The target is a bacterial protein containing a HicB-like antitoxin domain.

Target sequence: MIVGILFEKIQDKDFPAGYYYAHIPSLGLTTHGFGIEGAIEAAKDLISLWMAEKKANDETFNISPELLYSTIEINENAIQSA

Starting nanobody, numbered sequentially along the chain: QVQLVESGGGLVQPGGSLRLSCAASGFTFSSYDMTWVRQAPGKGPEWIATINYGGLTAYADSTKGRFTISRDNAKNTLYLQMTSLKPEDTALYYCARIGSPYSPRPTMDYRGPGTQVTVSS

Structure prediction before any mutation:
Amino acid sequence: MIVGILFEKIQDKDFPAGYYYAHIPSLGLTTHGFGIEGAIEAAKDLISLWMAEKKANDETFNISPELLYSTIEINENAIQSA
Amino acid sequence: QVQLVESGGGLVQPGGSLRLSCAASGFTFSSYDMTWVRQAPGKGPEWIATINYGGLTAYADSTKGRFTISRDNAKNTLYLQMTSLKPEDTALYYCARIGSPYSPRPTMDYRGPGTQVTVSS
Repeated sequence: MIVGILFEKIQDKDFPAGYYYAHIPSLGLTTHGFGIEGAIEAAKDLISLWMAEKKANDETFNISPELLYSTIEINENAIQSA
Repeated sequence: QVQLVESGGGLVQPGGSLRLSCAASGFTFSSYDMTWVRQAPGKGPEWIATINYGGLTAYADSTKGRFTISRDNAKNTLYLQMTSLKPEDTALYYCARIGSPYSPRPTMDYRGPGTQVTVSS
């Protein structure tokens, strides 16, 4: 089974450096781990727990693996108060 | 019940060395990332170093190169080796456990009472 993951570096001054969120948009789940590798392992564990709960409740699920990321340019000087 | 107890603090001269220990109980120590934090009088807490469950480390810029975090999973103990100590390192030092990755928010969920380090001539 293939699941899309979006990583985001955690930039919280009150939390240790080197951590990443792992966002799983198709399931509405978010977790975190130390480094990309740690975030991947946390995501695998969370998805496994999620599937076990679905199975225990006799629920089926369908997961699209497609996740698209892109960038857009924003002109900071184009934002005007008047 | 989770318990963390620090030891090894004390009074030391500038340029000296200390090794702090954090004894852990009540949880599977080898499965958790662990961190050291210090708090000087009248200041907010300052993160110092983190070691993940697999042994990878990260350090704050203020202590990088002088402090070394390590763990001994067989003894359920976290360590902080401090060298080249400066008066500005004077603080209460405590260890903390990084919360479960199943939590929706990253947290330091348990901490010890701390051990005082005083660097003074």

All structures and outcomes here are computed, so each verdict describes the quality of a predicted interface that no experiment has tested.

## Mutant 1

How does the nanobody fare with histidine in place of Tyr102 and serine in place of Thr107, both in CDR3?

It ties in silico with the starting design, which remains the current lead. Tyr102 lies against the target's helical Asp45 and Leu46, while histidine meets Asp45 and Leu49. Either residue at 107 only grazes target Phe15.

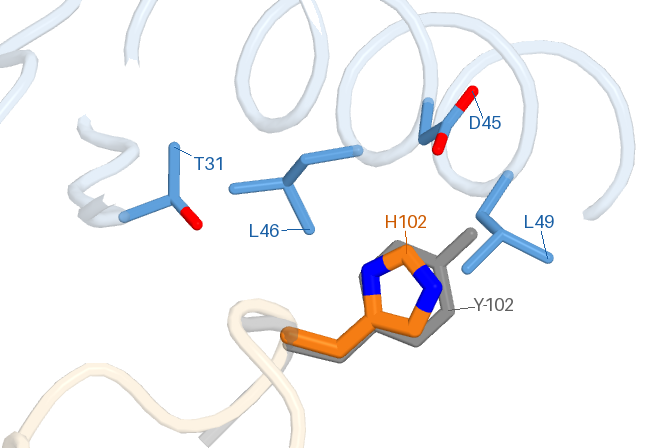
Histidine (orange) in place of Tyr102 (gray), with target Thr31, Asp45, Leu46 and Leu49 (blue). The close-ups each come from a single predicted structure, whose polar contacts are dashed; the text goes by what most predictions agree on, which may be fewer bonds.

## Mutant 2

What follows from leucine in place of Asp33, aspartate in place of Leu56 and glutamate in place of Thr107?

The mutant underperforms in silico and cannot be placed reliably on the target. Leucine cannot reproduce the hydrogen bond from CDR1's Asp33 to target Tyr19, and aspartate puts charge where Leu56 covered target Phe34. Either could hurt, as could the glutamate.

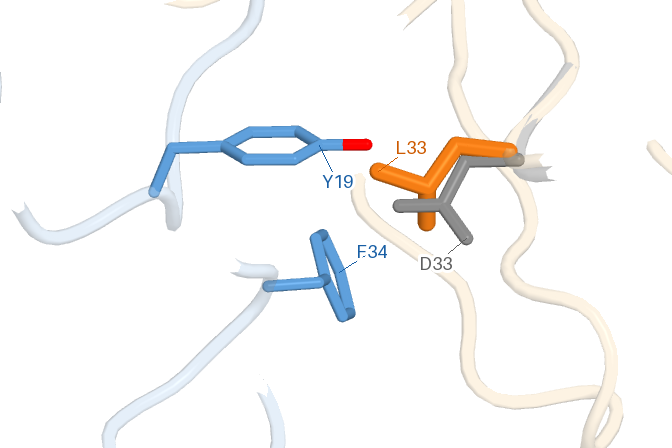
Leucine in place of Asp33, overlaid on the earlier pose beside target Tyr19 and Phe34.

## Mutant 3

What if histidine in place of Tyr102 comes with aspartate in place of Asn52?

This pair outperforms the current lead in silico and is kept. Histidine again trades target Leu46 for Leu49, while position 52 in CDR2 stays against target Phe34. Since histidine brought no gain in mutant 1, aspartate may be responsible, though its contacts do not show why.

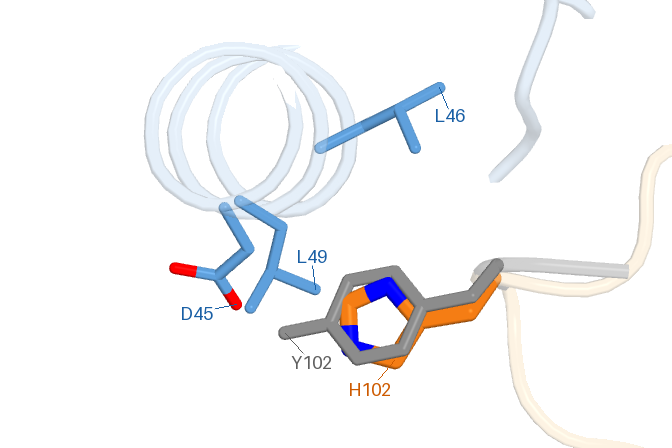
Histidine in place of Tyr102, near target Asp45, Leu46 and Leu49.

## Mutant 4

How do glycine in place of Ala58 and serine in place of Thr107 affect the design?

Together they outperform the current lead in silico, and both carry forward. Ala58 rested on target Phe34, which glycine only brushes, and position 107 stays marginal to target Phe15. The contacts do not explain the gain.

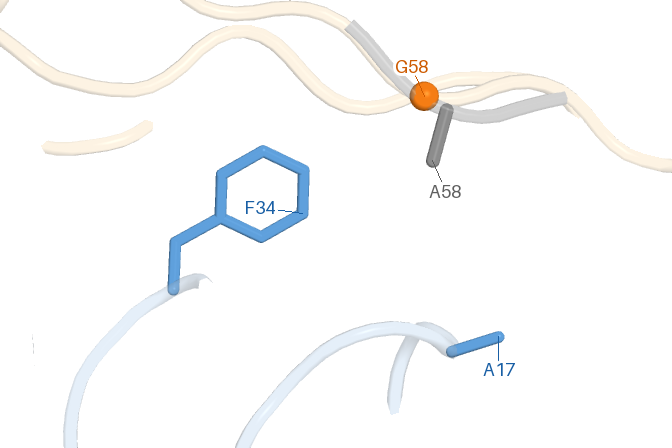
Glycine in place of Ala58, near target Ala17 and Phe34.

## Mutant 5

What happens with tryptophan in place of both Thr50 and Ile98, plus methionine in place of Gly58?

In silico, the mutant underperforms by a wide margin, with no dependable binding arrangement. Thr50 fitted against target Tyr19 and Phe34, and Ile98 against target Phe15, Pro16 and Tyr19. These surfaces suit nonpolar groups but probably lack room for so much bulk.

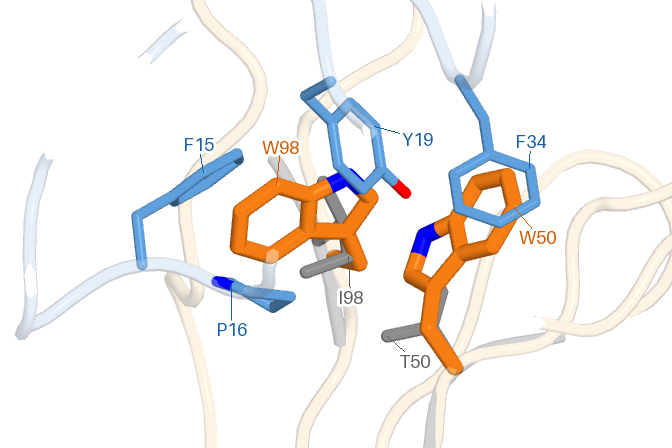
Tryptophan in place of Ile98 and Thr50, overlaid on the earlier pose with target Phe15, Pro16, Tyr19 and Phe34.

## Mutant 6

What comes of phenylalanine in place of Leu56, serine in place of Pro101 and leucine in place of Ser107?

The combination greatly underperforms in silico, and its placement is uncertain. Pro101 nestled against target His32 and Ala42 while its backbone hydrogen-bonded to target Thr31. Serine may loosen that part of CDR3, although the larger residues near target Phe34 and Phe15 could also contribute.

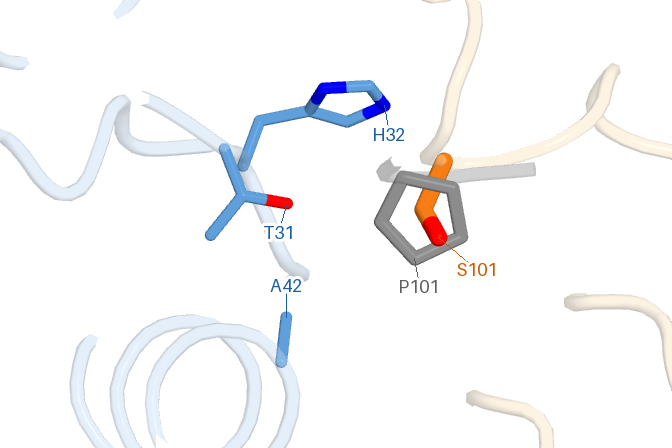
Serine in place of Pro101, near target Thr31, His32 and Ala42.

## Mutant 7

How does a mutant with methionine in place of Thr57 and tryptophan in place of His102 compare?

It underperforms the current lead in silico. Tryptophan keeps target Leu46 and Leu49 but loses Asp45, which may prefer a more polar partner. Position 57 still skims target Phe34, and a new contact between binder Leu56 and target Glu37 does not offset the decline.

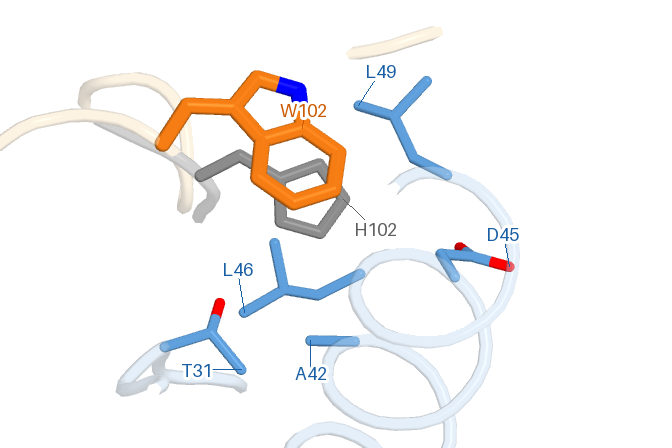
Tryptophan in place of His102, near target Asp45, Leu46 and Leu49.

## Mutant 8

What is the effect of tyrosine in place of Thr35 and glycine in place of Arg105?

The design underperforms severely in silico, leaving no trustworthy model of the complex. Thr35 sat against target Pro16, where an aromatic ring may not fit. Arg105 hardly reached target His32, but glycine could make CDR3 too flexible.

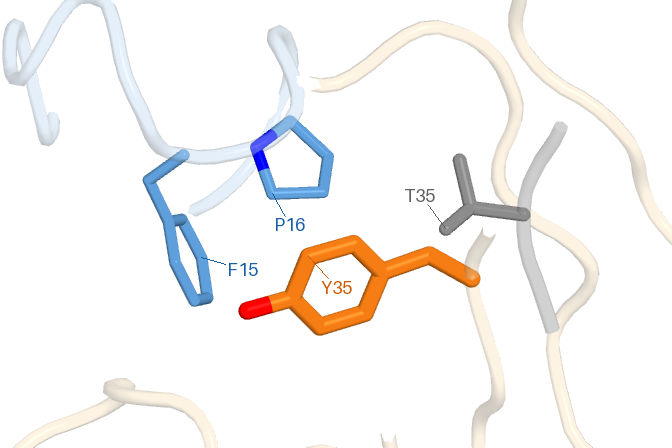
Tyrosine in place of Thr35, near target Phe15 and Pro16.

## Mutant 9

What about histidine in place of both Tyr32 and Gly54, with alanine in place of Leu56?

This mutant outperforms in silico and becomes the current lead. Alanine preserves the contact with target Phe34, His54 just reaches target Glu41, and binder position 32 still has no steady partner. Hydrogen bonds appear between the backbones of binder Pro101 and target His32, and from binder His102 to target Asp45. Better seating of CDR3 may explain the gain, but no single mutation can be credited.

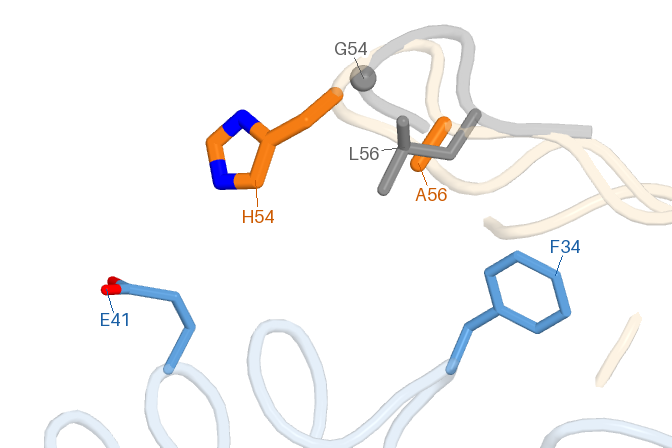
Alanine in place of Leu56 and histidine in place of Gly54, near target Phe34 and Glu41.

## Mutant 10

Where do leucine in place of Tyr53 and histidine in place of Gly99 leave the design?

It underperforms heavily in silico. Position 53 loses its faint contact with target Glu41, and position 99 still only grazes target His32. Binder Pro101, however, loses its packing and backbone hydrogen bonding with that histidine, suggesting that Gly99 may permit a loop shape that a larger residue disturbs.

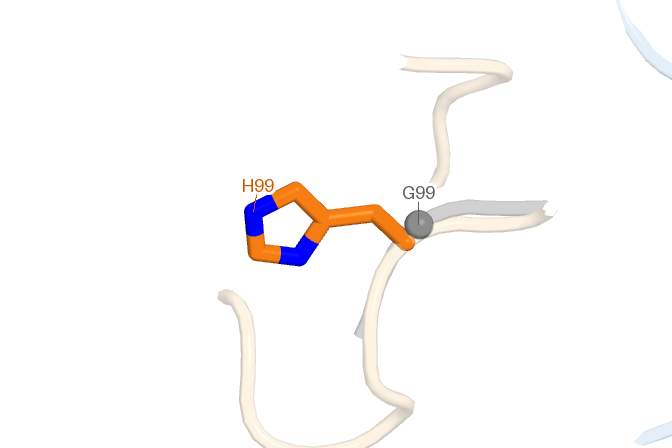
Histidine in place of Gly99, with no target residue near enough to draw.

## Mutant 11

What results from glutamine in place of Thr50 and phenylalanine in place of Ile98?

The pair underperforms sharply in silico, and its position on the target is unresolved. Both original residues are compact, branched and in contact with target Tyr19. A longer polar chain or a rigid ring may spoil that fit.

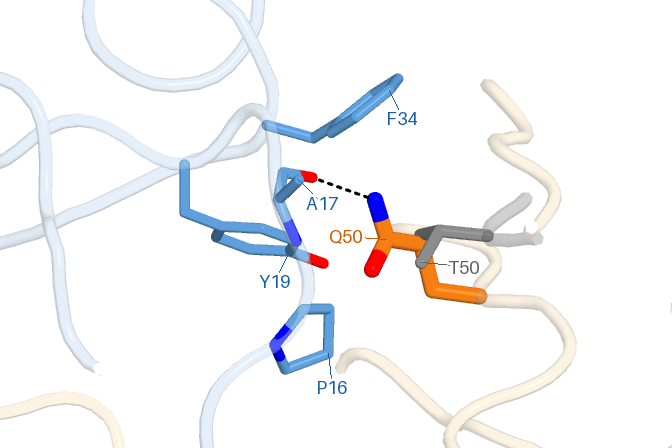
Glutamine in place of Thr50, near target Pro16, Ala17, Tyr19 and Phe34.

## Mutant 12

How does the nanobody respond to asparagine in place of Asp33, leucine in place of Gly58 and arginine in place of Pro101?

It underperforms by far in silico, without a reliable docking geometry. Asparagine removes the charge from target Tyr19's hydrogen-bond partner, leucine adds bulk beside target Phe34, and arginine replaces the compact ring against target His32 and Ala42. Their effects cannot be separated.

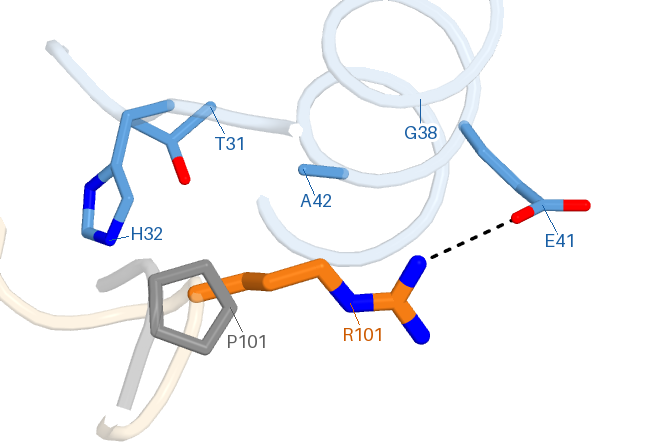
Arginine in place of Pro101, near target Thr31, His32, Glu41 and Ala42.

## Mutant 13

What do valine in place of Ala56 and glutamine in place of Ile98 do?

They greatly underperform the current lead in silico, and no convincing complex emerges. Position 56 has accommodated both leucine and alanine against target Phe34, so valine seems the milder change. The likelier cause is glutamine's polar amide among the rings of target Phe15, Pro16 and Tyr19.

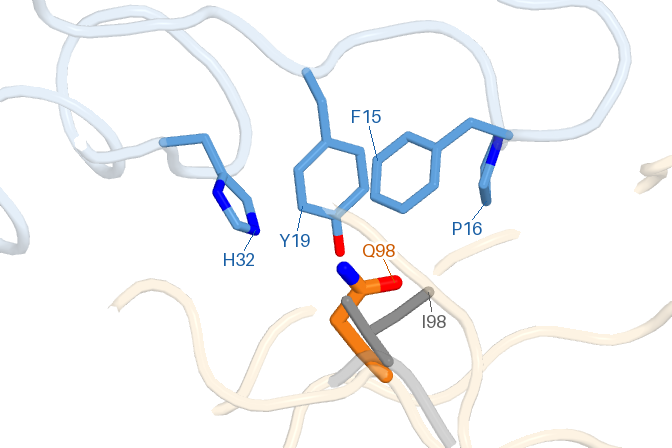
Glutamine in place of Ile98, near target Phe15, Pro16, Tyr19 and His32.

## Mutant 14

How does tyrosine in place of Asp33 fare alongside isoleucine in place of Pro106?

In silico the mutant underperforms badly, with its orientation in doubt. Pro106 lay among target Ile10, Phe15, Tyr21 and His32. Isoleucine is also nonpolar but lacks the ring that restrains the backbone. Losing Asp33's hydrogen bond to target Tyr19 may matter too.

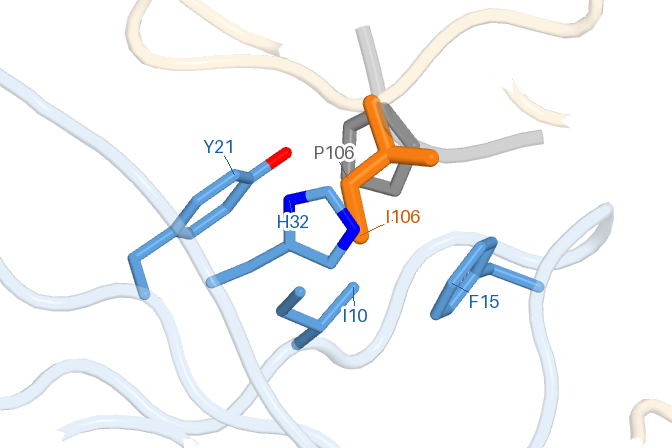
Isoleucine in place of Pro106, near target Ile10, Phe15, Tyr21 and His32.

## Mutant 15

What if asparagine in place of Ile98 accompanies isoleucine in place of Pro106?

This design underperforms steeply in silico and cannot be positioned with confidence. Ile98 and Pro106 both leaned on target Phe15, so making one polar and reshaping the other plausibly breaks up a shared hydrophobic cluster.

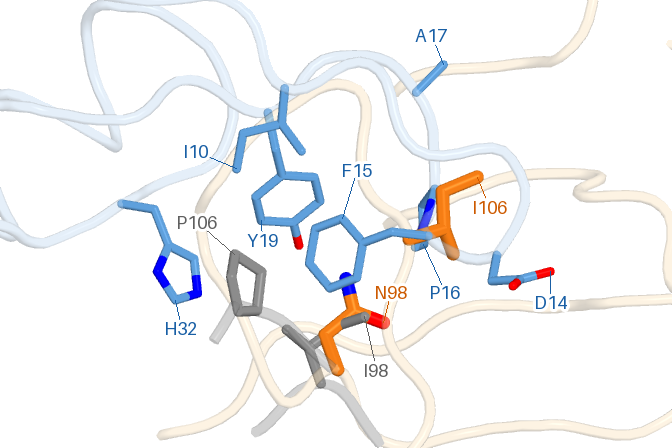
Isoleucine in place of Pro106 and asparagine in place of Ile98, overlaid on the earlier pose near target Ile10, Phe15, Pro16 and Tyr19.

## Mutant 16

What does tyrosine in place of Thr50 yield with isoleucine in place of Pro106?

The result underperforms by a large margin in silico, with no settled placement. Tyrosine may crowd target Tyr19 and Phe34, where threonine fitted. Every mutant carrying Ile106 has fared poorly, which suggests a role for proline, although that mutation never appears alone.

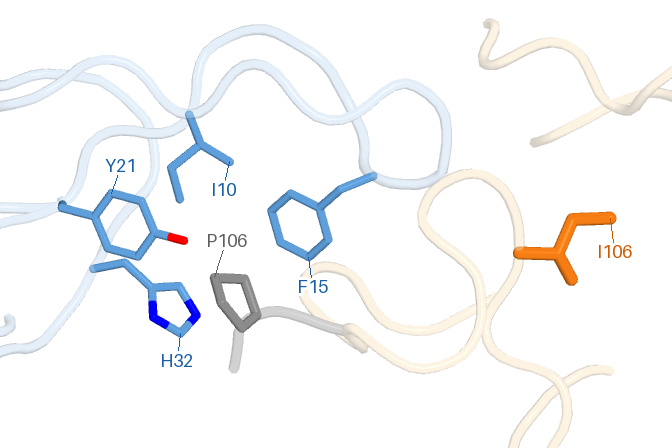
Isoleucine in place of Pro106, overlaid on the earlier pose with target Ile10, Phe15, Tyr21 and His32.

## Mutant 17

How do serine in place of Thr57 and lysine in place of Ser107 compare with the current lead?

They come out about level in silico and are not kept. Positions 57 and 107 remain at the fringes of target Phe34 and Phe15, respectively. Binder Ala56 loses its packing against Phe34, as does binder His102 against target Asp45, at no evident net cost.

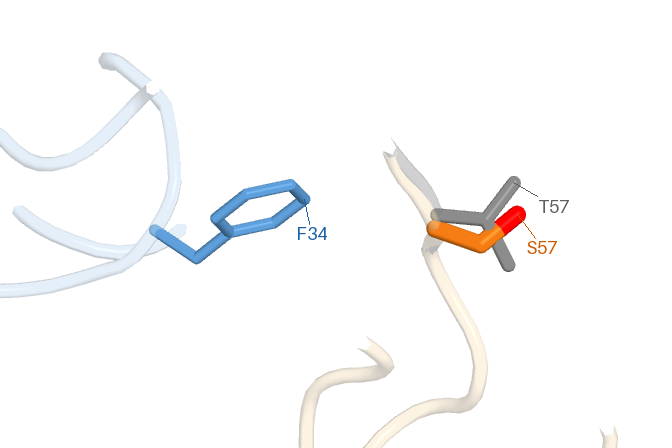
Serine in place of Thr57, near target Phe34.

## Mutant 18

What happens with lysine in place of both Tyr53 and Arg105?

The mutant outperforms the current lead in silico, and both mutations are kept. Lys53, like the tyrosine, only brushes target Glu41, and position 105 has no steady contact before or after. Binder His54 now rests against Glu41 and hydrogen-bonds to it. Added positive charge may draw CDR2 toward this acidic helix, though neither lysine is tested alone.

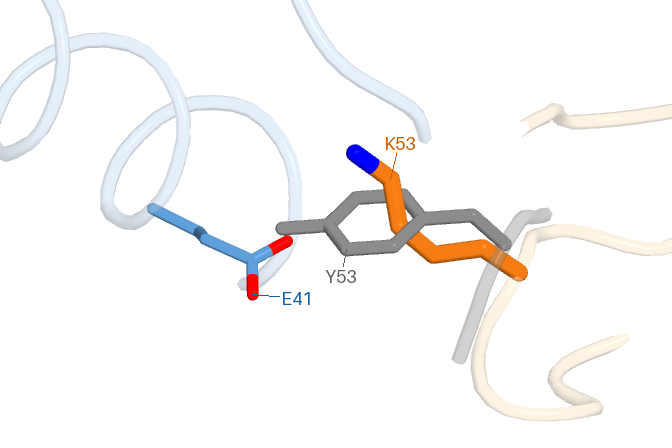
Lysine in place of Tyr53, near target Glu41.

## What the predictions favor

Mutant 18 is the best design overall. It far outperforms the start in silico, and its interface is predicted with moderate confidence. It carries His32, Asp52, Lys53, His54, Ala56, Gly58, His102, Lys105 and Ser107.

Final sequence: QVQLVESGGGLVQPGGSLRLSCAASGFTFSSHDMTWVRQAPGKGPEWIATIDKHGATGYADSTKGRFTISRDNAKNTLYLQMTSLKPEDTALYYCARIGSPHSPKPSMDYRGPGTQVTVSS

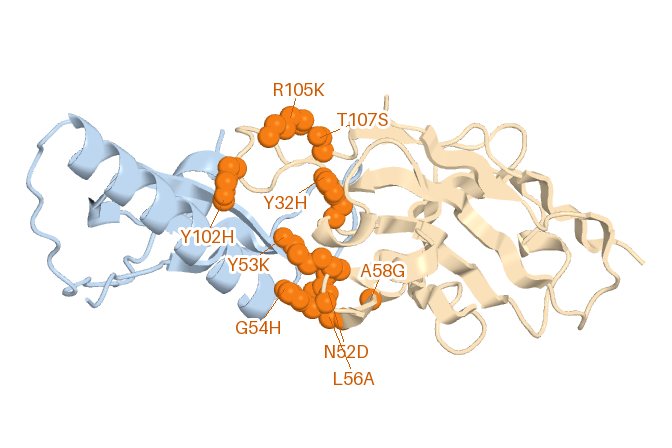
The final complex, with the target pale blue, the binder pale orange and side chains that differ from the start as orange spheres.

The predictions favor a snug, largely nonpolar core. Binder Ile98 covers target Phe15, Pro16 and Tyr19, while binder Pro106 meets target Ile10, Phe15, Tyr21 and His32. Binder Thr35, Trp47 and Met108 surround target Pro16. A compact Thr50 spans target Tyr19 and Phe34, and Asp33 supplies a hydrogen bond to that tyrosine. Binder Pro101, perhaps helped by Gly99, presents its backbone to target Thr31 and His32.

Around this core, the models favor polar partners for the target's acidic helix: His54 for Glu41 and His102 for Asp45. Beside target Phe34 they favor modest side chains, as in Asp52, Ala56 and Gly58. Binder positions 57 and 107 appear more tolerant.

The predictions argue against bulk at binder positions 35, 50 and 99, aromatic or polar replacements for Ile98, tryptophan at 102, and giving up Asp33, Pro101 or Pro106. Because every mutant combines mutations, each of these preferences remains an inference.